A tryptophan near the end of the target chain marked one part of the binding site, which also took in short strands and several loops. The target was the DNA repair protein RadC from Bacillota, possibly a single domain of it, and the binder was a 91-residue miniprotein.

Target sequence: MSGLAAKGTIEEVAITLNRLTIKDWPEHEKPRERLFKVGAQALSDAELVAILLGTGTSRETALDVAKRLMHWGEANYGPGLGFLTEASKQELMSLSGIGMAKAARLKACAEIHRRLLKPEHYLTPRVAVTCGRDVYELLKGDMEQLDREQVWILMLNVRNHLIHREVISVGSLDTSVVHPREIFKNCIKRSAAAVILAHNHPSGEAAPSDDDIRMTKRIIEAGKIVGITVLDHVIIGRGQYISLRESFAGWFTW

Starting binder: SDDEIRRRALRLIRRFPDGEDPREFIRALFREFPPDLHRLGASSSDSPYSYRRGRRRPSFLSRLFERSYRAQRSGNLAELKRALRRFLRRR

Folding the sequences together gives this model.
């Protein structure tokens, strides 16, 4: 039995009507109800936080508390939701309306998010990269139109799924910047099992230079020593590509 | 087909200027045999160049590229042409 029964009939109706009237106002639609109506992706940051808080106070709705928290977070940690990971439990509890229970919900959400970012817990399909054509299709939008040479690496796990991509160099391939040390320090940092080199030719022609070929051979030999497989080097032109694995298959045998 | 590749490569060798840099022959070879970009589709694990299978015999074309690269290291175009003619005419 709710507390409405303790107030008599006229007061029960007035309280009930007042609650229905407030709840039904379009500009005061509850965040939980909006989530089910339009989906989580349509909610504001404040609305999402309000759902995490669950309740407001005697003087504020959960959304009012969330907006105040968002304003505080912006002032102290910058715009957006970054304060959820950066603020301490003690800082959160210093805000009016946020006790131990609400602070725990906010920090639990931040930890859940951190765990979901781990590669082994991805909910979206990983990109499989299994041949030179896959590399070209993946990178042509980013590299085909560049006006300077860039060298990229694609770092793969043991299943040949892309785990990271990195720009190693901007400029000529005959610079000392494209060095085995730079390639493999990134691979080791990311725990990659394999690496693929890719670079563009601003001329639009994908045919490798002698420098491209020599650099590739050097990187392959270093990879054998380091224990990280160099699967391919893909050269991206305009509307075309060359896979050095296809042209020099004997070099890429492990 | 390998015979078609053989004919086209021999014609390229015959037509390539004798005074040119041997490294330019390698570039000419890549221009003669560009990748096929008309078939855009999902990658196939059955490809001889799939990253998931390590040990596959190099294609005739791949062996041609590898032999050409080795031969050009001499810096001598006549040696490059001789080595490639020998490779291409073997049965």
């Amino acid at each position: 039995m709710s507390g409405l029964a303790a107030k008599g009939t006229i007061e029960e109706v007035a309280i009930t009507l007042n609650r229905l009237t407030i709840k039904d106002w379009p500009e005061h639609e509850k965040p939980r109800e909006r989530l089910f109506k339009v989906g989580a992706q349509a909610l504001s940051d404040a609305e999402l936080v309000a759902i995490l808080l669950g309740t407001g106070t005697s003087r504020e709705t959960a959304l009012d508390v969330a907006k105040r928290l968002m304003h505080w977070g912006e002032a102290n940690y910058g715009p957006g939701l970054g304060f959820l990971t950066e603020a301490s439990k003690q800082e959160l509890m210093s805000l009016s309306g946020i006790g131990m229970a609400k602070a725990a919900r906010l920090k639990a959400c931040a930890e859940i998010h951190r765990r979901l970012l781990k590669p082994e817990h991805y909910l979206t399909p990983r990109v499989a990269v299994t041949c030179g054509r896959d590399v070209y299709e993946l990178l042509k939008g980013d590299m085909e139109q560049l006006d300077r040479e860039q060298v990229w690496i694609l770092m793969l796990n043991v299943r040949n799924h892309l785990i990271h991509r990195e720009v190693i160099s901007v400029g000529s391939l005959d610079t000392s910047v494209v060095h085995p040390r730079e390639i493999f320090k990134n691979c080791i940092k990311r725990s990659a099992a394999a690496v693929i080199l890719a670079h563009n030719h601003p001329s639009g022609e994908a045919a490798p230079s002698d420098d491209d070929i020599r650099m590739t051979k050097r990187i392959i030999e270093a990879g054998k020593i380091v224990g990280i497989t160099v699967l391919d080097h893909v050269i991206i032109g305009r509307g075309q590509y060359i896979s050095l694995r296809e042209s020099f298959a004997g070099w890429f045998t492990w | 087909s390998d015979d078609e590749i053989r004919r086209r490569a021999l014609r390229l060798i015959r037509r390539f200027p004798d005074g040119e840099d041997p490294r330019e022959f390698i570039r000419a070879l890549f221009r003669e045999f560009p990748p096929d970009l008309h078939r855009l589709g999902a990658s196939s694990s059955d490809s001889p160049y799939s990253y998931r299978r390590g040990r596959r015999r190099p294609s005739f074309l791949s062996r041609l590229f590898e032999r050409s690269y080795r031969a050009q290291r001499s810096g001598n175009l006549a040696e490059l042409k001789r080595a490639l003619r020998r490779f291409l005419r073997r049965r």

All structures and effects on binding described here came from computation, not experiment. Each round made three substitutions in the parent sequence, the best binder up to that point.

## Round 1: Positions 11, 38 and 42

The binder's Arg11 was changed to Glu, His38 to Asn and Ala42 to Leu. None of these helical residues had touched the target steadily. The variant was likely to bind about as well as the parent sequence. The pose shifted, but only Asn38 reached the target, grazing its Arg133, so the new side chains seemed to offer little.

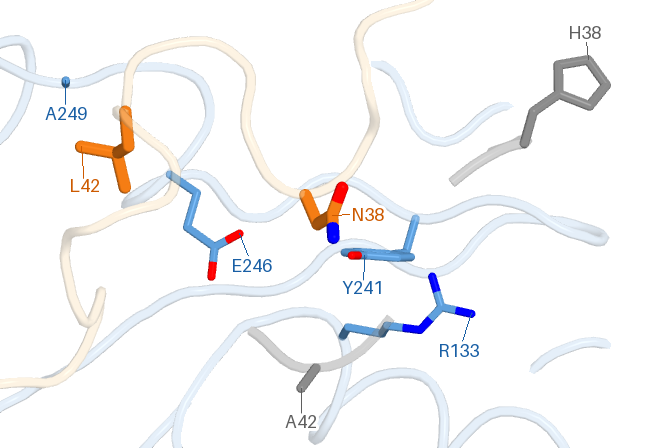
His38 to Asn and Ala42 to Leu with target Arg133, Tyr241, Glu246 and Ala249, showing old side chains in gray, new ones in orange and target residues in blue. In every panel, a dashed line is a polar contact in that particular model; only those that persist from model to model count as bonds in the text.

## Round 2: Positions 11, 38 and 51

Arg11 to Glu and His38 to Asn were joined by Tyr51 to Gln. The binder's Tyr51 had filled a target pocket lined by Val129, Thr130, Cys131, Ile196, Leu231 and Arg245, hydrogen-bonding to Asp232. Carrying these substitutions, the binder was probably no different in strength from the parent sequence. Gln51 made only a backbone hydrogen bond to target Arg245, but in a shifted pose the binder's Ser47 and Pro48 gained contacts, perhaps compensating.

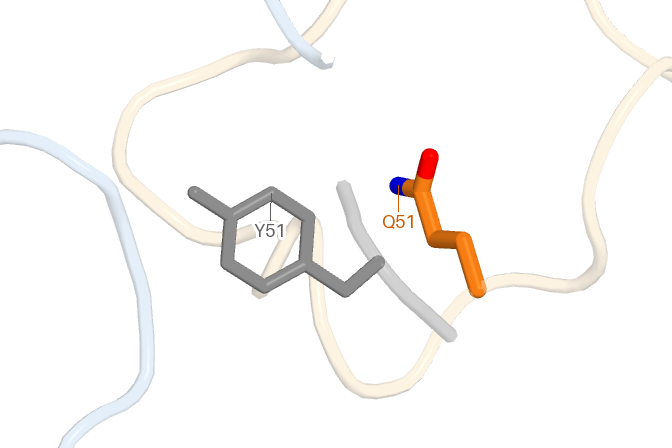
Tyr51 to Gln, with no target residue near enough to draw.

## Round 3: Positions 49, 65 and 69

This round combined Tyr49 to Phe, Phe65 to Asp and Tyr69 to Phe. Tyr49 had touched target Arg245 and Glu246, Phe65 had rested on Ser247, and Tyr69 had lain against Ile213, Phe248 and Trp251. In the model, the combination appeared to impair binding severely. No reliable pose emerged. Placing a carboxylate beside a hydrophobic patch was one plausible cost.

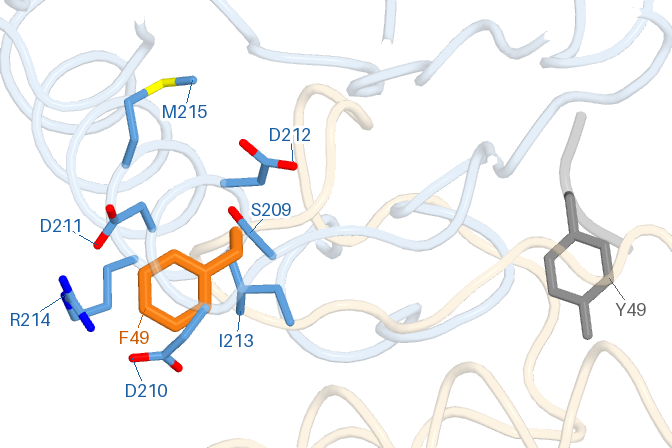
Tyr49 to Phe with target residues Ser209 through Met215.

## Round 4: Positions 27, 51 and 66

The substitutions were Arg27 to Ser, Tyr51 to Met and Glu66 to Phe. Arg27 had formed a salt bridge with target Glu205, Tyr51 had occupied the pocket, and Glu66 had brushed the stretch around Phe248. For predicted binding, the set was harmful. The complex could not be placed with confidence, and the loss of Arg27's charge may have contributed.

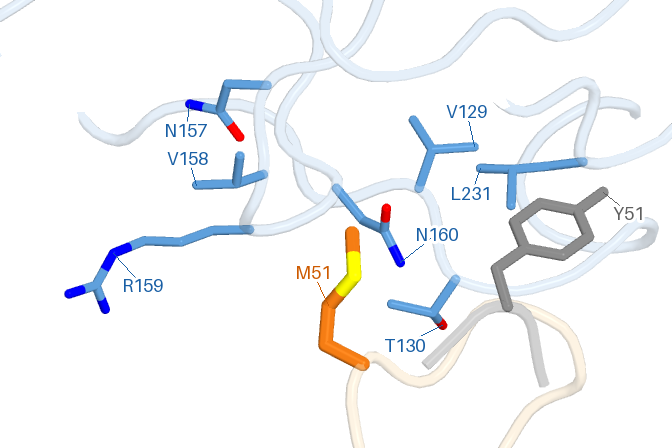
Tyr51 to Met with target Val129, Thr130, Asn160 and Leu231.

## Round 5: Positions 26, 38 and 51

Ile26 to Met accompanied His38 to Asn and Tyr51 to Gln. Ile26 had grazed target Ile213, His38 had lacked a steady partner, and Tyr51 had held the pocket. The predicted outcome against the parent sequence was a gain, and all three substitutions were carried forward.

Met26 made no steady contact, Asn38 hydrogen-bonded to target Ser247, and Gln51 only brushed Leu231. The binding loop had shifted so that the binder's Tyr49 now filled the pocket and bonded to Asp232, suggesting that either tyrosine could serve there. Round 2 had shared two of these substitutions without benefit, so Met26 or the retained Arg11 may have mattered, though the contacts did not show how.

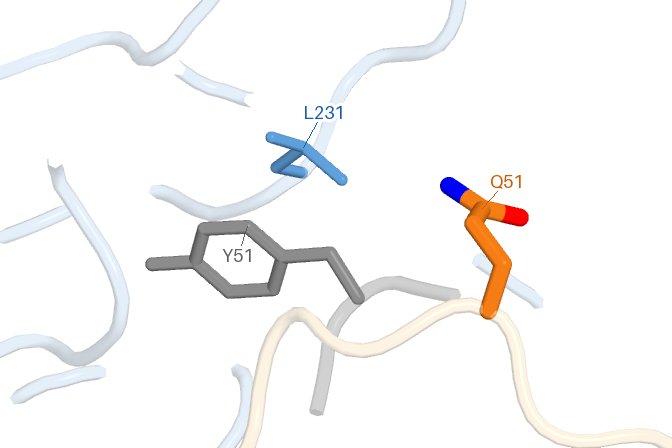
Tyr51 to Gln with target Leu231.

## Round 6: Positions 48, 49 and 65

Next came Pro48 to Glu, Tyr49 to Phe and Phe65 to Leu. Pro48 had touched target Cys131, Arg245 and Glu246, Tyr49 had sat in the pocket, and Phe65 had covered Ser247 and Phe248. The variant was likely to bind far less avidly than the parent sequence. It had no dependable pose. Glu48 could have repelled target Glu246, while Phe49 lacked a hydroxyl to offer Asp232.

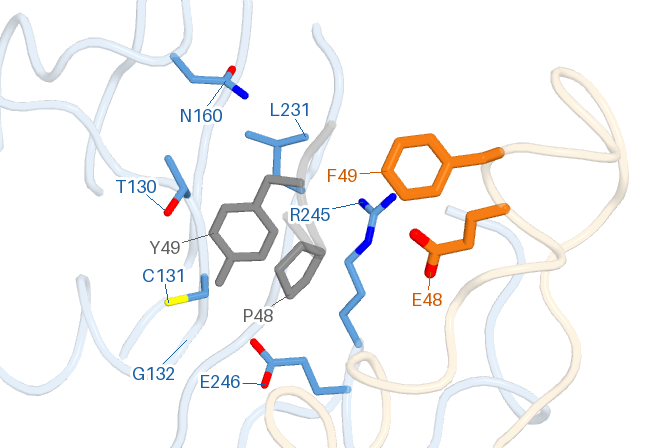
Tyr49 to Phe and Pro48 to Glu with target Thr130, Cys131, Arg245 and Glu246.

## Round 7: Positions 48, 66 and 73

The binder received Pro48 to Ile, Glu66 to Phe and Arg73 to Lys. Pro48 had rested on target Cys131, Glu66 had hydrogen-bonded to the backbone of Ala249 and Gly250, and Arg73 had paired with Asp210. So altered, it was probably a much weaker binder than the parent sequence. Its position was unresolved. Phenylalanine could not reproduce the glutamate's hydrogen bonds, and losing proline may have loosened the loop.

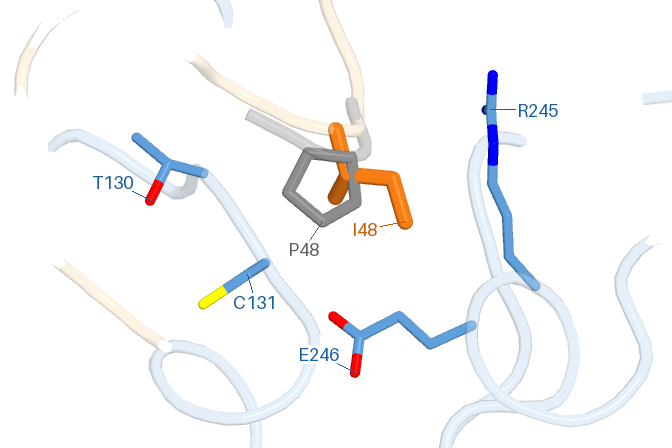
Pro48 to Ile with target Thr130, Cys131, Arg245 and Glu246.

## Round 8: Positions 30, 66 and 73

Phe30 to Ala was tested with Glu66 to Met and Arg73 to Glu. Phe30 had lain against target Ala207, Ile242 and Phe248, while Glu66 and Arg73 had made the polar contacts just described. As modeled, these substitutions appeared to weaken binding greatly. No trustworthy pose was found. Alanine presumably left hydrophobic surface uncovered, and Glu73 would have brought a like charge toward target Asp210.

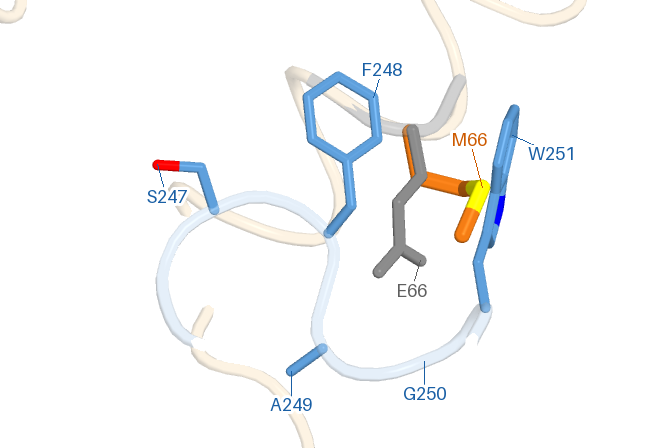
Glu66 to Met with target residues Ser247 through Trp251.

## Round 9: Positions 38, 39 and 49

This variant carried Asn38 to Glu, Arg39 to Phe and Tyr49 to Phe. The original residues had engaged target Ser247, Cys131 and the pocket, respectively. For computed binding, the substitutions were detrimental. The binder adopted a different pose, with Glu38 forming a salt bridge to target Arg181 and both phenylalanines near Ile225. These contacts apparently did not make up for the vacated pocket.

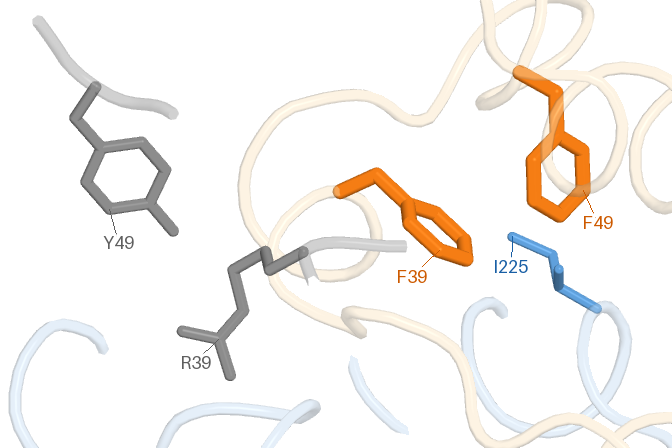
Tyr49 to Phe and Arg39 to Phe with target Ile225.

## Round 10: Positions 11, 34 and 50

Arg11 to Glu was combined with Pro34 to Ala and Ser50 to Asp. Of the old residues, only Ser50 had touched the target, lightly, at Arg245. Relative to the parent sequence, the predicted result was a large gain, and all three were kept.

Glu11 made no steady contact, Ala34 grazed target Tyr241 and Ile242, and Asp50 brushed Asn160. The pose shifted: the binder's Phe30 and Leu37 gained packing on target Ser247, while its Asp36 lost a salt bridge to Arg133. Replacing a proline within the second helix may have let that helix settle better, but no substitution was tested alone.

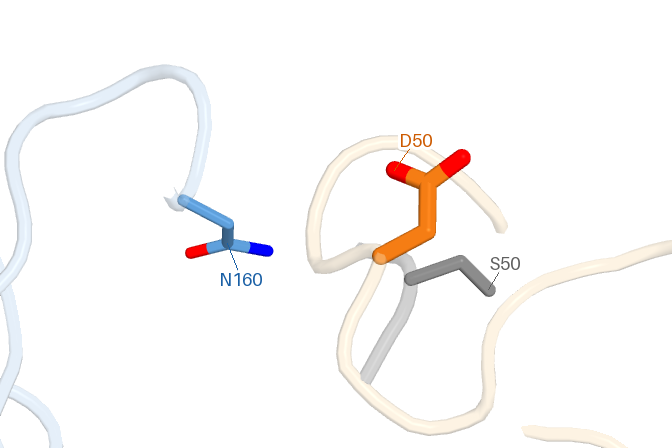
Ser50 to Asp with target Asn160.

## Round 11: Positions 37, 49 and 72

The substitutions were Leu37 to Gln, Tyr49 to Phe and Gln72 to Arg. Leu37 had leaned on target Glu246 and Ser247, Tyr49 had filled the pocket, and Gln72 had grazed Asp210. The variant was expected to bind less avidly than the parent sequence. Gln37 added hydrogen bonds to target Ser243 and Ser247, and Arg72 remained peripheral. Phe49 kept the pocket packing but lost the bonds to Asp232 and Gly132, suggesting that the hydroxyl mattered.

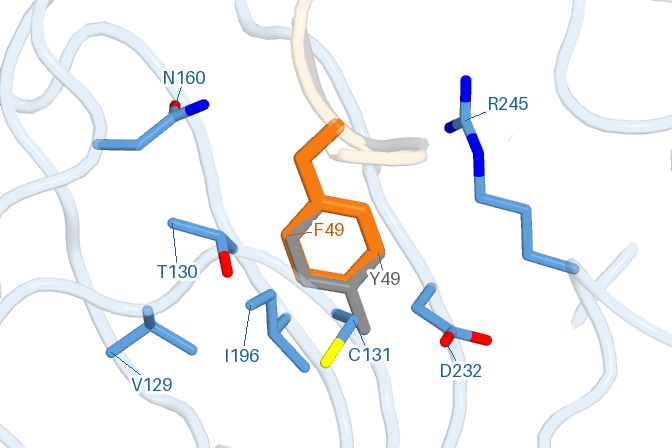
Tyr49 to Phe with target Val129, Cys131, Ile196, Asp232 and Arg245.

## Round 12: Positions 30, 47 and 48

Phe30 to Gln came with Ser47 to Asn and Pro48 to Leu. Phe30 had spanned target Ala207, Pro208, Ile242, Ser247 and Phe248, Ser47 had hydrogen-bonded to Thr130, and Pro48 had touched Cys131 and Arg245. With these substitutions, the binder was probably far weaker than the parent sequence. Gln30 no longer reached Ser247 or Phe248, and Asn47 lost its hydrogen bond, although Leu48 added a backbone bond to Thr130. As in round 8, the hydrophobic patch seemed to need a large nonpolar partner.

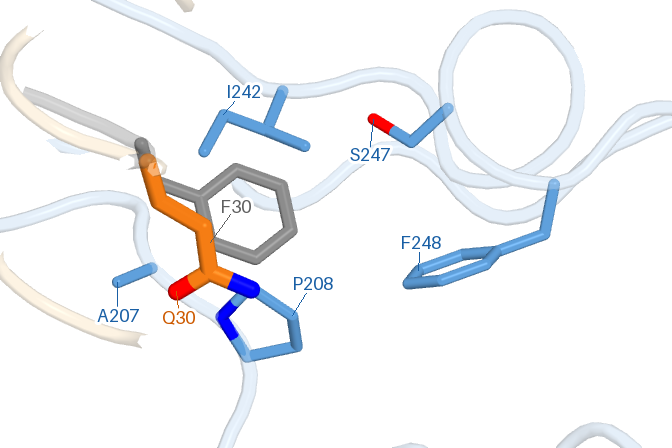
Phe30 to Gln with target Ala207, Pro208, Ile242, Ser247 and Phe248.

## Round 13: Positions 41, 49 and 73

This round joined Gly41 to Trp, Tyr49 to Phe and Arg73 to Trp. Gly41 had skimmed target Cys131 and Glu246, Tyr49 had held the pocket, and Arg73 had lain near the like-charged Lys217. The modeled set appeared to impair binding sharply. Trp41 met target Glu246, which the binder's Leu37 no longer touched, and Trp73 met Asp210. Phe49 again lost the bonds to Asp232 and Gly132, and bulky rings against acidic residues were probably poor compensation.

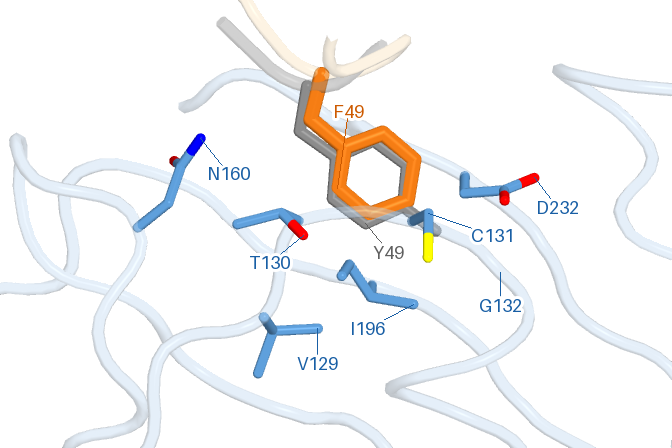
Tyr49 to Phe with target Cys131, Gly132, Ile196 and Asp232.

## Round 14: Positions 38, 48 and 66

The binder took Asn38 to Leu, Pro48 to Arg and Glu66 to Asp. Asn38 had hydrogen-bonded to the backbone of target Tyr241, Pro48 had rested on Cys131, and Glu66 had reached Phe248 and the backbone of Ala249 and Gly250. For predicted binding, this combination was harmful. Leu38 kept its packing without the hydrogen bond, and Arg48 left Cys131. Asp66 bonded to target Trp251 instead, perhaps because it was too short to reach the backbone.

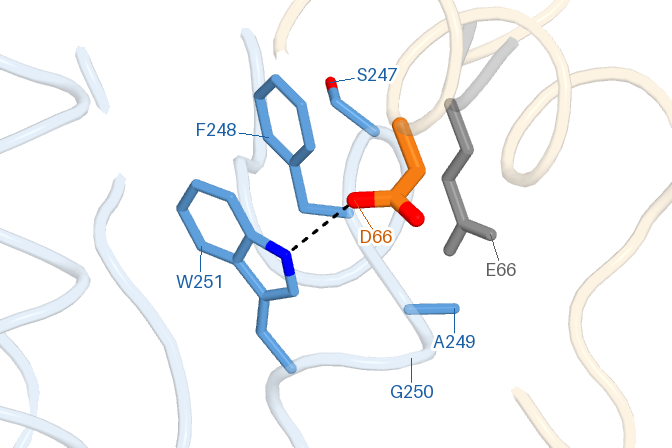
Glu66 to Asp with target residues Ser247 through Trp251.

## What the predictions favored

The best design came from round 10 and was predicted to bind far better than the starting binder, with a confidently modeled interface. It carried Arg11 to Glu, Ile26 to Met, Pro34 to Ala, His38 to Asn, Ser50 to Asp and Tyr51 to Gln.

Final binder: SDDEIRRRALELIRRFPDGEDPREFMRALFREFAPDLNRLGASSSDSPYDQRRGRRRPSFLSRLFERSYRAQRSGNLAELKRALRRFLRRR

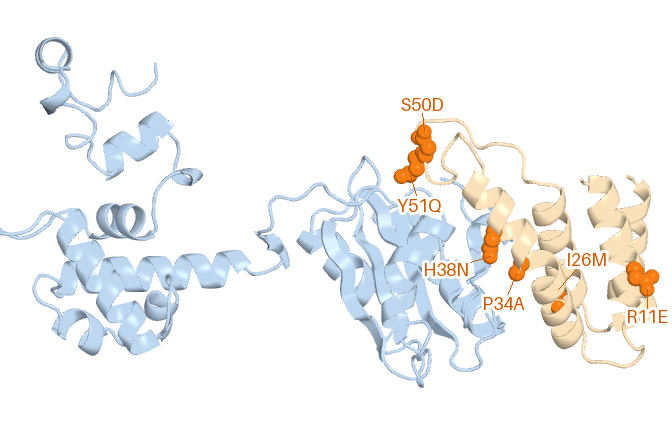
The final complex, with the target in pale blue, the binder in pale orange and the substituted side chains as orange spheres.

Because substitutions came in groups, the preferences at single positions remained inferences. The predictions favored a tyrosine at binder position 49, its ring in the target pocket and its hydroxyl available to Asp232, preceded by Ser47 and Pro48 against target Thr130 and Cys131. They also favored aromatic residues at binder positions 30, 65 and 69, covering the hydrophobic surface around target Phe248, from Ile242 to Ile213 and Trp251. Polar support came from the binder's Glu66 and Asn38, which bonded to target backbone, and its Arg31, which paired with target Glu205.

The substitutions to avoid, on these predictions, were phenylalanine at binder position 49, small or polar residues at 30, shorter or nonpolar residues at 66, and replacements for Pro48 or Arg73. Every variant containing one of them fared worse than its parent sequence.